Designing a minibinder for a Clostridium perfringens phage protein

An arginine stood out on the helical face of the target, a phage protein from Clostridium perfringens. Its side chain offered both a long stem for packing and a positively charged tip for polar partners. The binder was an 82-residue minibinder, and each mutant was made from the best design so far. All structures and outcomes came from computation, not from experiment.

Target sequence: MDKVVYKKKVVEQYELRNEGEWAFITLDSNNGLFQSNSSFGNYSYSWPNHGRESFKSFLIEIGYDYFLNKVSNMNEVDEIKTKEKWTKAILEDRKDRVLDMYEARKAYDSLQTIDFSASMDSIWDQFYYSFLGDIYDCMDFDLEVDFPIQARMFWEKIMKPFRKILKEELNLI

Starting binder sequence: MSSSEEEELSEFELYEYKKKFFPIIKNLRNLGFDDDSKEAIQALFEVGERLIEAKTLKDFKRLQRFIDESVARLREKRRRRQ

Structure prediction before any mutation:
Amino acid sequence: MDKVVYKKKVVEQYELRNEGEWAFITLDSNNGLFQSNSSFGNYSYSWPNHGRESFKSFLIEIGYDYFLNKVSNMNEVDEIKTKEKWTKAILEDRKDRVLDMYEARKAYDSLQTIDFSASMDSIWDQFYYSFLGDIYDCMDFDLEVDFPIQARMFWEKIMKPFRKILKEELNLI
Amino acid sequence: MSSSEEEELSEFELYEYKKKFFPIIKNLRNLGFDDDSKEAIQALFEVGERLIEAKTLKDFKRLQRFIDESVARLREKRRRRQ
């Protein structure tokens, strides 16, 4: 029976506070490991072959889209933005008399029944089986897909200040 | 001088406020907006428009007031019909 192999390491951890938000950021610079726990959630990734002078200089150099694509993903339907966009379309069609008041009411009510936390395929199935699918085509509506709002705020409120701290630590500012 | 309530909310703050209002809108049917009257339907659509256009704390406070007043009016109208 094989025994578990292990190594014990000492790593750096930063504790950040910014306008009521908080984060613990742990760096294992030798292995290119970024780990975080924060008021916006947990975001972690490893770049063992980042190719820079140091892992900290690498973290300073990477931008918003690259970072968020590694620690998060753009596959979440944004329920709030999607519902706003679809609601606006229904209300505009009512104002333009494309829909009468009764049709607009049924479309509006149908929209409230859709579970936007489901898969994209499930959301479209719900659309097609509702009154919305009777009067609209899926080409008339789009699902808003983005990084989660919390991930975007992690960049804005935690990662941007953290990168500034690293720049000061490395005497770059 | 303008108050902080008239300043545009951050993207995160705006998202959190709108998140609170979508369940309220979903439940308006149980509060008197299930009526097919022109008044009830117009009020329901006005709530939707105000939520979409809301950008400040003052906007959300005005929206909540509009909802409360509409509920009270529609419930009184329903009560008189019974």

That arginine, target Arg105, hydrogen-bonded to the backbone of binder loop residues Phe33 and Asp35. The binder's first helix lay across target Ile80, Ile149 and Met153. From its second helix, Ile41, Leu44 and Phe45 gathered around Arg105, with Phe45 also reaching target Leu91, Arg94, Ala104 and Tyr108.

The first mutant, D34A with L44A and F45E, had far lower predicted affinity than the starting design. It could not be placed reliably on the target. Binder Asp34 had only grazed target Arg105, but Leu44 and Phe45 had both rested against Arg105 and Tyr108. Trimming one hydrophobic side chain and charging the other probably removed important packing, though the effects could not be separated.

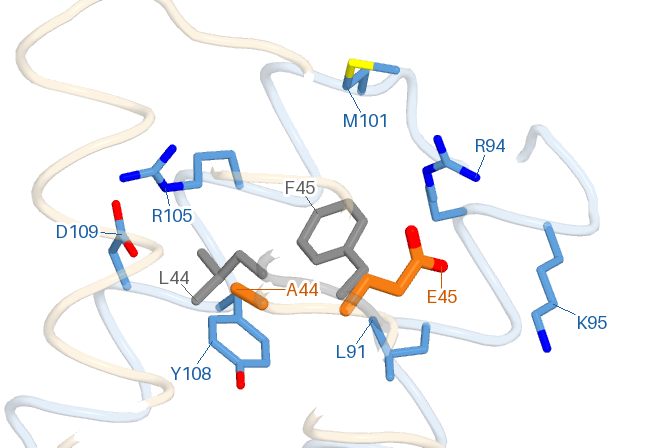
F45E and L44A laid onto the earlier pose, with old side chains in gray, new ones in orange, and target residues including Leu91, Arg105 and Tyr108 in blue. Throughout, dashed lines are the polar contacts of just the one model drawn; the text counts only contacts that most of the models share.

The binder next received Y15F, F33W and L44M, and the predicted outcome was a steep decline in binding. No dependable pose emerged. Binder Tyr15 had lain against target Ile80 and Ile149, while the Phe33 backbone and Leu44 side chain had met target Arg105. All three mutations were chemically conservative, and the old contacts did not reveal what caused the loss.

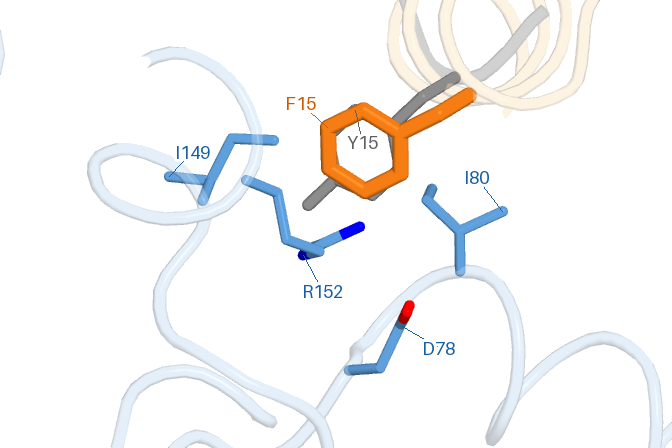
Y15F beside target Asp78, Ile80, Ile149 and Arg152.

With E11Q, L44K and F45W, the modelled association deteriorated sharply, leaving the binder's position uncertain. Binder Glu11 had formed salt bridges with target Lys81 and Arg152, which neutral glutamine could not retain. Lysine at position 44 may also have repelled target Arg105, and tryptophan may have crowded the space Phe45 had filled.

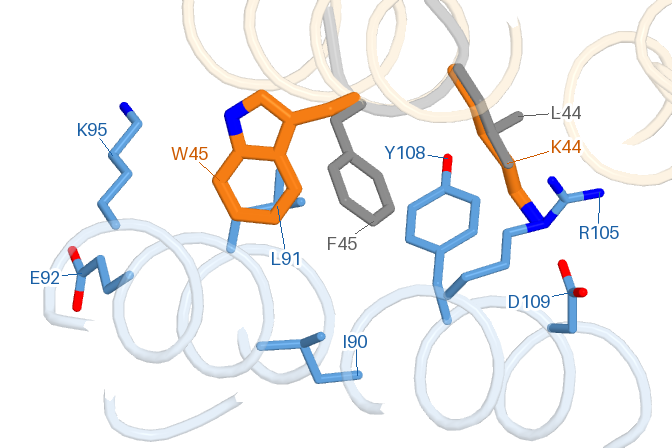
F45W and L44K laid onto the earlier pose, near target Leu91, Lys95, Arg105 and Tyr108.

Under L44I, F45Y and E49D, the predicted interface became much weaker. The binder shifted: Ile44 met target Leu91 instead of Arg105 and Tyr108, and Tyr45 lay against target Lys88, Leu91 and Glu92. The shorter Asp49 lacked the salt bridge to target Lys95, and binder Arg29 replaced Lys18 as the partner of target Glu84. Together, modest changes in shape had apparently disturbed the fit of both helices.

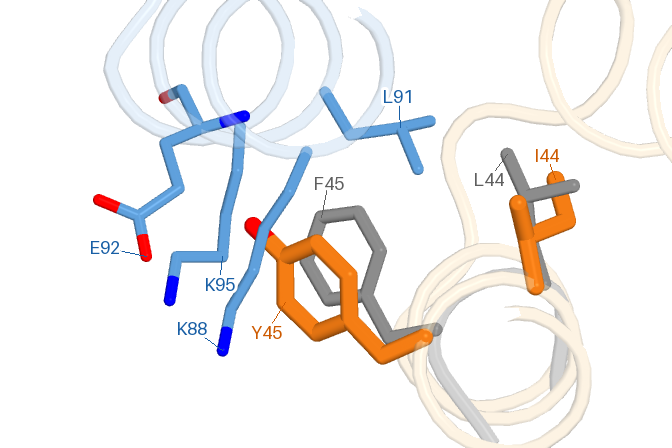
F45Y and L44I near target Lys88, Leu91 and Glu92, with the old binder laid onto the new pose.

Next to the starting design, still the best so far, the L44Y mutant was predicted to bind about equally well. Binder Tyr44 kept the contact with target Tyr108 and exchanged packing on Arg105 for packing and a hydrogen bond with Asp109. Binder Ile25 meanwhile lost touch with Tyr108. Gains and losses seemed to cancel, and the mutation was not kept.

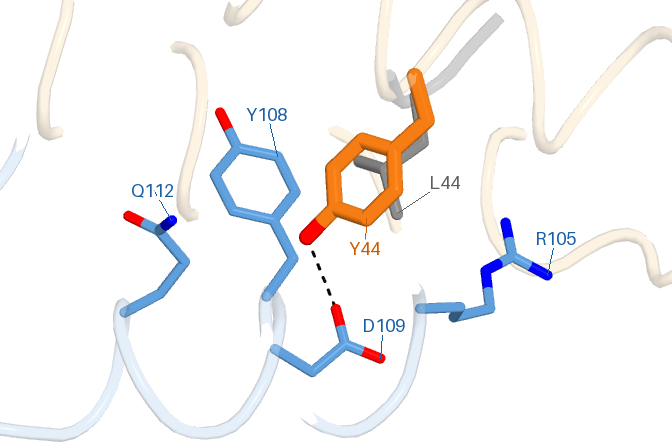
L44Y among target Arg105, Tyr108, Asp109 and Gln112.

I52H appeared to impair predicted binding severely. Binder Ile52 had nestled against target Glu84, Thr87 and Lys88, whereas the mutant had no trustworthy pose. Polar residues still have carbon-rich portions, and these probably suited a branched hydrocarbon better than a flat, polar ring.

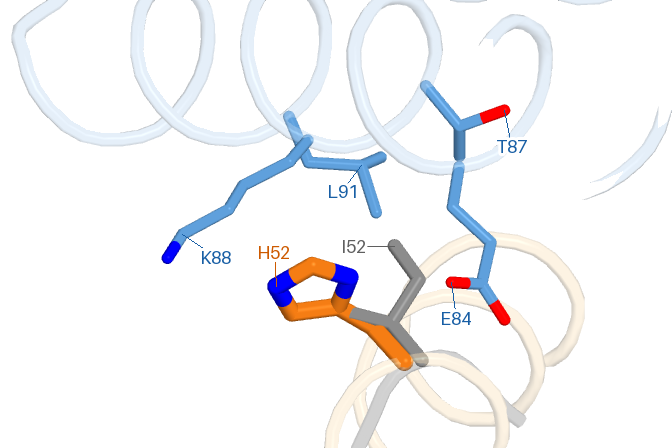
I52H laid onto the earlier pose, beside target Glu84, Thr87, Lys88 and Leu91.

The E49M mutant had a computed affinity similar to that of the best design so far. Binder Glu49 had formed a salt bridge with target Lys95, and methionine leaned on target Leu91 instead. Hydrophobic contact apparently made up for the missing charge pair, but Glu49 stayed.

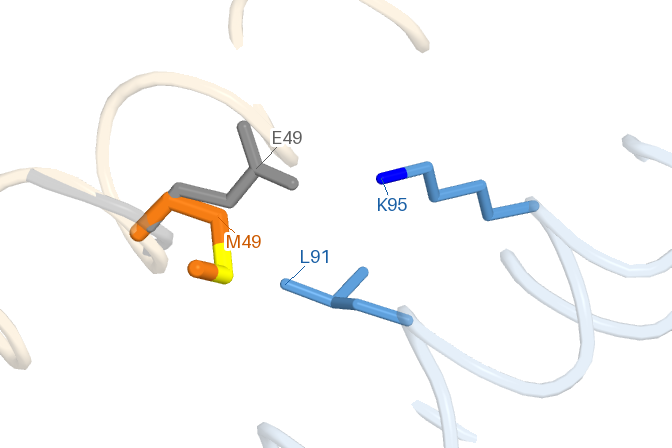
E49M with target Leu91 and Lys95.

When K38L was introduced, the predicted result was a decline in binding. Leucine touched target Met101 as lysine had, and binder Phe45 now reached it too, but the backbone of binder Asp35 lost its hydrogen bond to target Arg105. The cost may therefore have arisen in the neighbouring loop, and the mutation was dropped.

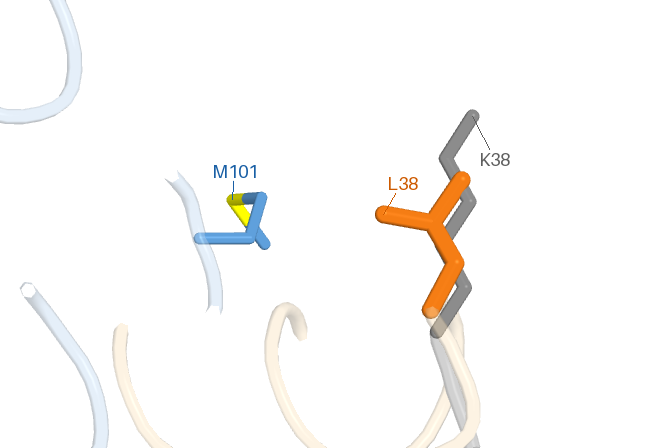
K38L beside target Met101.

With D36Y, the modelled association seemed to hold steady. Binder Asp36 had only brushed target Arg105, while tyrosine settled against both Arg105 and Tyr102. The added contact brought no clear advantage, so the design remained unchanged.

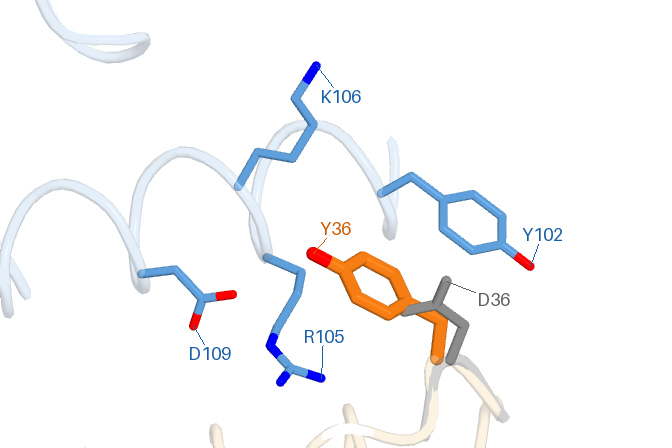
D36Y near target Tyr102, Arg105, Lys106 and Asp109.

Under K18N, the interface was expected to become far weaker. Binder Lys18 had stretched along target Ile80 and Glu84 and formed a salt bridge with the latter. Short, neutral asparagine kept only Ile80. Elsewhere, binder Phe22 gained target Glu79, and binder Glu11 came near the like charge of target Asp146. Losing the Glu84 interaction was the likeliest explanation.

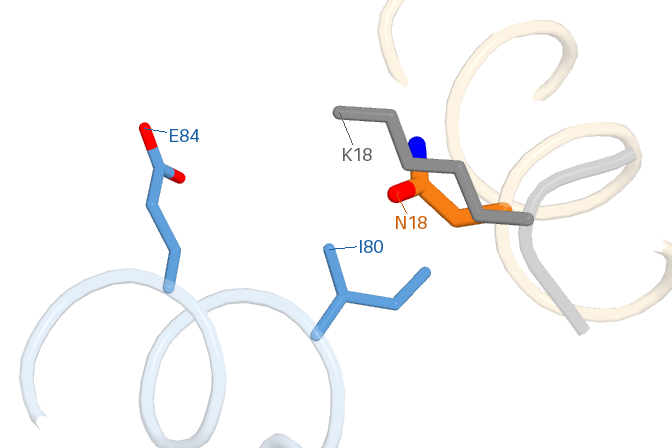
K18N with target Ile80 and Glu84.

Compared with the best design so far, the mutant carrying F12S, K38E and I41V was predicted to bind about as well. Binder Ser12 gave up the packing on target Ile149 and Met153, Tyr15 also left Ile149, and Glu38 scarcely reached target Met101. Val41 preserved the contacts with target Met101 and Arg105. The lost packing seemed dispensable in this combination, though none of the mutations was adopted.

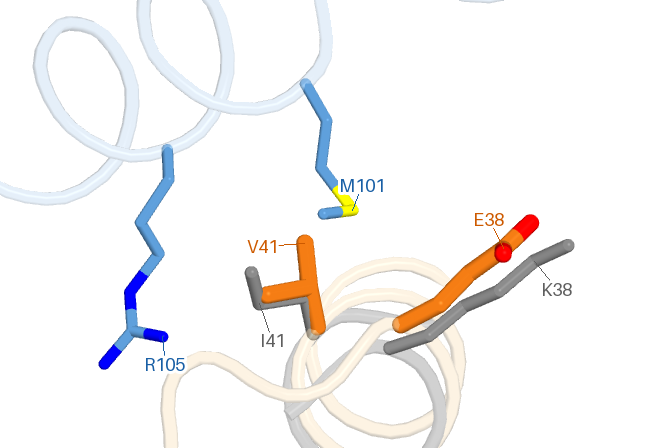
I41V and K38E beside target Met101 and Arg105.

Together, R29K, L44E and G48A appeared to improve predicted binding. Binder Lys29 formed a salt bridge with target Asp109, where arginine had merely packed. Glu44 paired with target Arg105 while retaining Tyr108, and the methyl group of Ala48 rested on that same ring, which glycine had hardly touched. Binder Asp36 also paired with Arg105, and Phe22 gained target Glu79. Better matching of charge and shape plausibly outweighed the like charges lying close together, binder Lys29 by target Arg105 and binder Glu44 by target Asp109. No single mutation could be credited, and all three were carried forward.

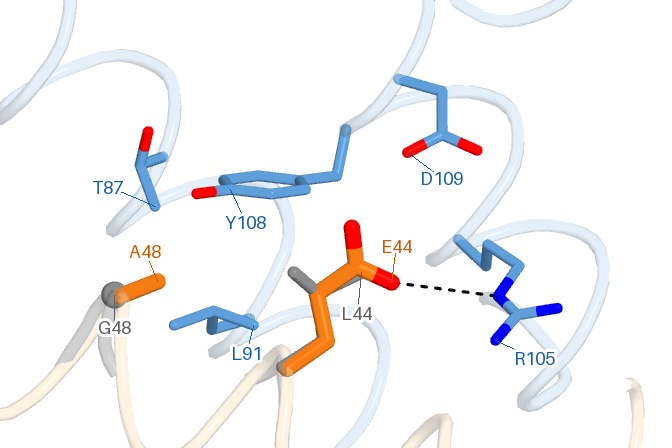
L44E and G48A among target Leu91, Arg105, Tyr108 and Asp109.

The mutant combining Y15Q, F33R and E44H had far lower predicted affinity than this new best design. Binder Gln15 kept target Ile80 and added a hydrogen bond to target Asp78. However, His44 lost the salt bridge to target Arg105 and the packing on Tyr108, and the loop backbone at positions 33 and 35 released Arg105. This loosening around the arginine probably outweighed the new bond.

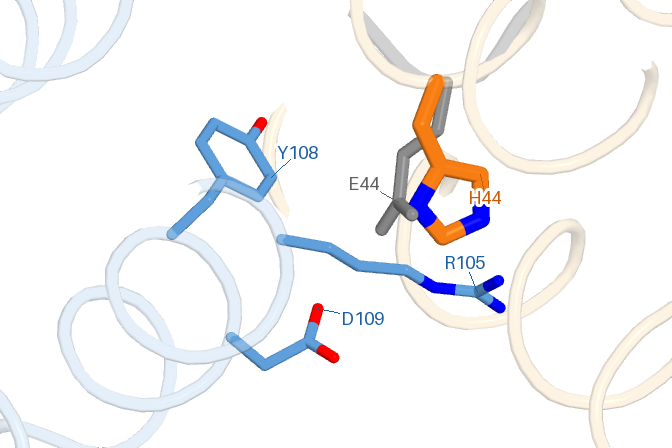
E44H near target Arg105, Tyr108 and Asp109.

A single change, E44W, gave a predicted decline in binding. Tryptophan lay against target Arg105 and Tyr108 but could not replace the salt bridge. Binder Phe45 also lost target Tyr108, and Ile52 lost target Glu84. This isolated comparison favored glutamate, perhaps for its charge, perhaps because the bulky ring unsettled nearby packing.

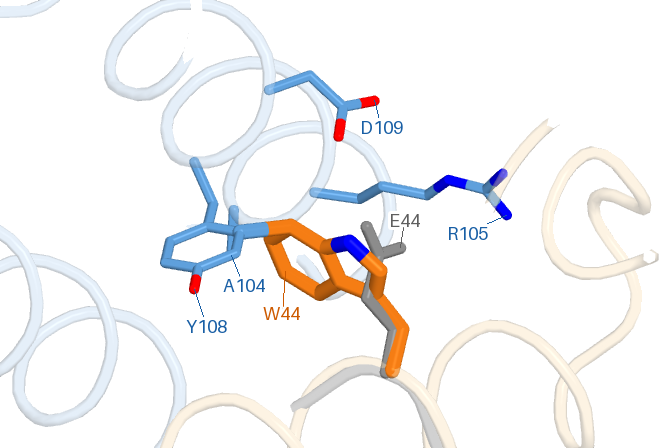
E44W with target Ala104, Arg105, Tyr108 and Asp109.

With K19E, K38R and E44A, the computed association deteriorated greatly, and no reliable arrangement was found. Binder Lys19 had only skimmed target Ile80, and Lys38 had touched target Met101. Alanine could not reproduce the pairing of Glu44 with target Arg105, a plausible cause, although the other mutations may have contributed.

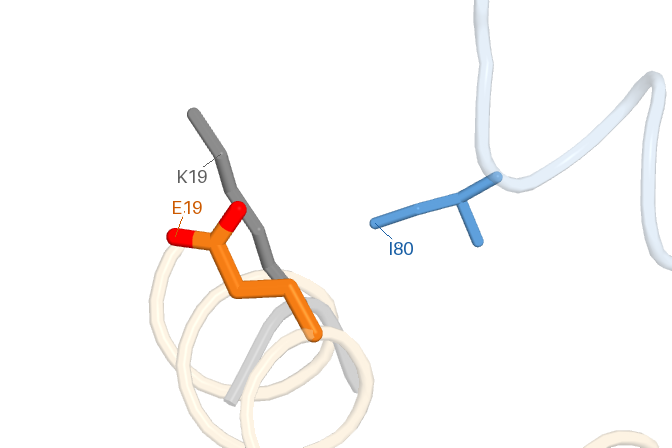
K19E laid onto the earlier pose, beside target Ile80.

Under E11W, the predicted interface became stronger. In the best design so far, binder Glu11 had made just a salt bridge with target Arg152. Tryptophan spread across target Ile149, Arg152, Met153 and Glu156 and hydrogen-bonded to Glu156. A broad ring bearing a hydrogen-bond donor apparently suited this partly hydrophobic patch, even though binder Phe12 lost target Ile149 and Phe45 lost target Tyr108. The mutation was carried forward.

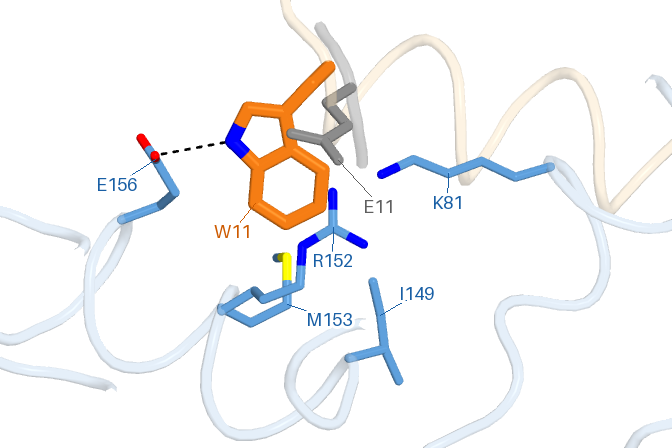
E11W among target Ile149, Arg152, Met153 and Glu156.

Next to that design, the mutant with F12N, D34W and F45W was predicted to bind worse. Binder Phe12 had covered target Met153, Glu156 and Lys157, whereas asparagine only grazed Met153. Position 34 stayed at the fringe of target Arg105, and Trp45 kept target Leu91 but lost Ala104 and Arg105. Since serine had been tolerated at position 12 in an earlier combination, F45W was a reasonable suspect, though it was never tested alone. These mutations were discarded.

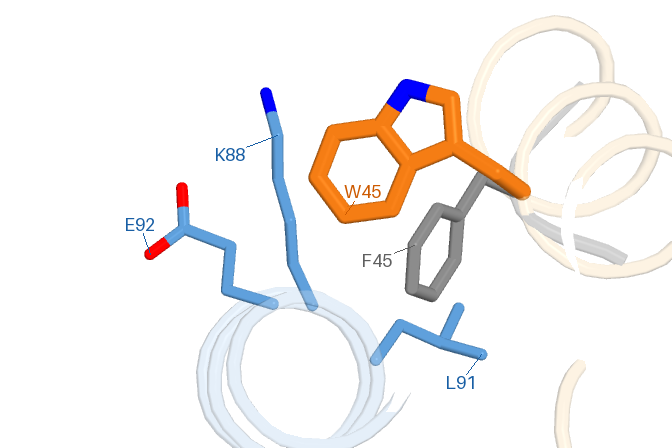
F45W near target Lys88, Leu91 and Glu92, with the old binder laid onto the new pose.

The best design overall carried E11W, R29K, L44E and G48A. It was predicted to bind far better than the start, and its interface was modelled with confidence.

Final binder sequence: MSSSEEEELSWFELYEYKKKFFPIIKNLKNLGFDDDSKEAIQAEFEVAERLIEAKTLKDFKRLQRFIDESVARLREKRRRRQ

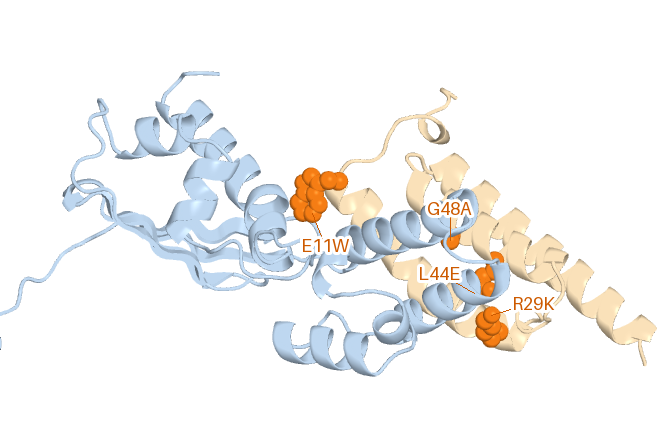
The whole final complex, with the target in pale blue, the binder in pale orange, and the side chains changed by E11W, R29K, L44E and G48A as orange spheres.

On the binder's first helix, the predictions favored tryptophan at position 11 for the patch around target Met153 and Glu156, and a long, positive side chain at 18 to reach target Glu84. On the second helix, they favored hydrophobic isoleucine over histidine at 52, and lysine over leucine at 38. Each of these preferences rested on a single mutation.

Around target Arg105, Tyr108 and Asp109, the predictions favored binder Lys29, Glu44 and Ala48 as a set, with the loop backbone still bonded to the arginine. Phenylalanine at 45 looked worth keeping, although its replacements always came with other mutations. Binder positions 36 and 49 were more forgiving. The changes to avoid were a short, neutral residue at 18, a polar ring at 52, tryptophan in place of Glu44, and combinations that pulled the loop or second helix away from target Arg105.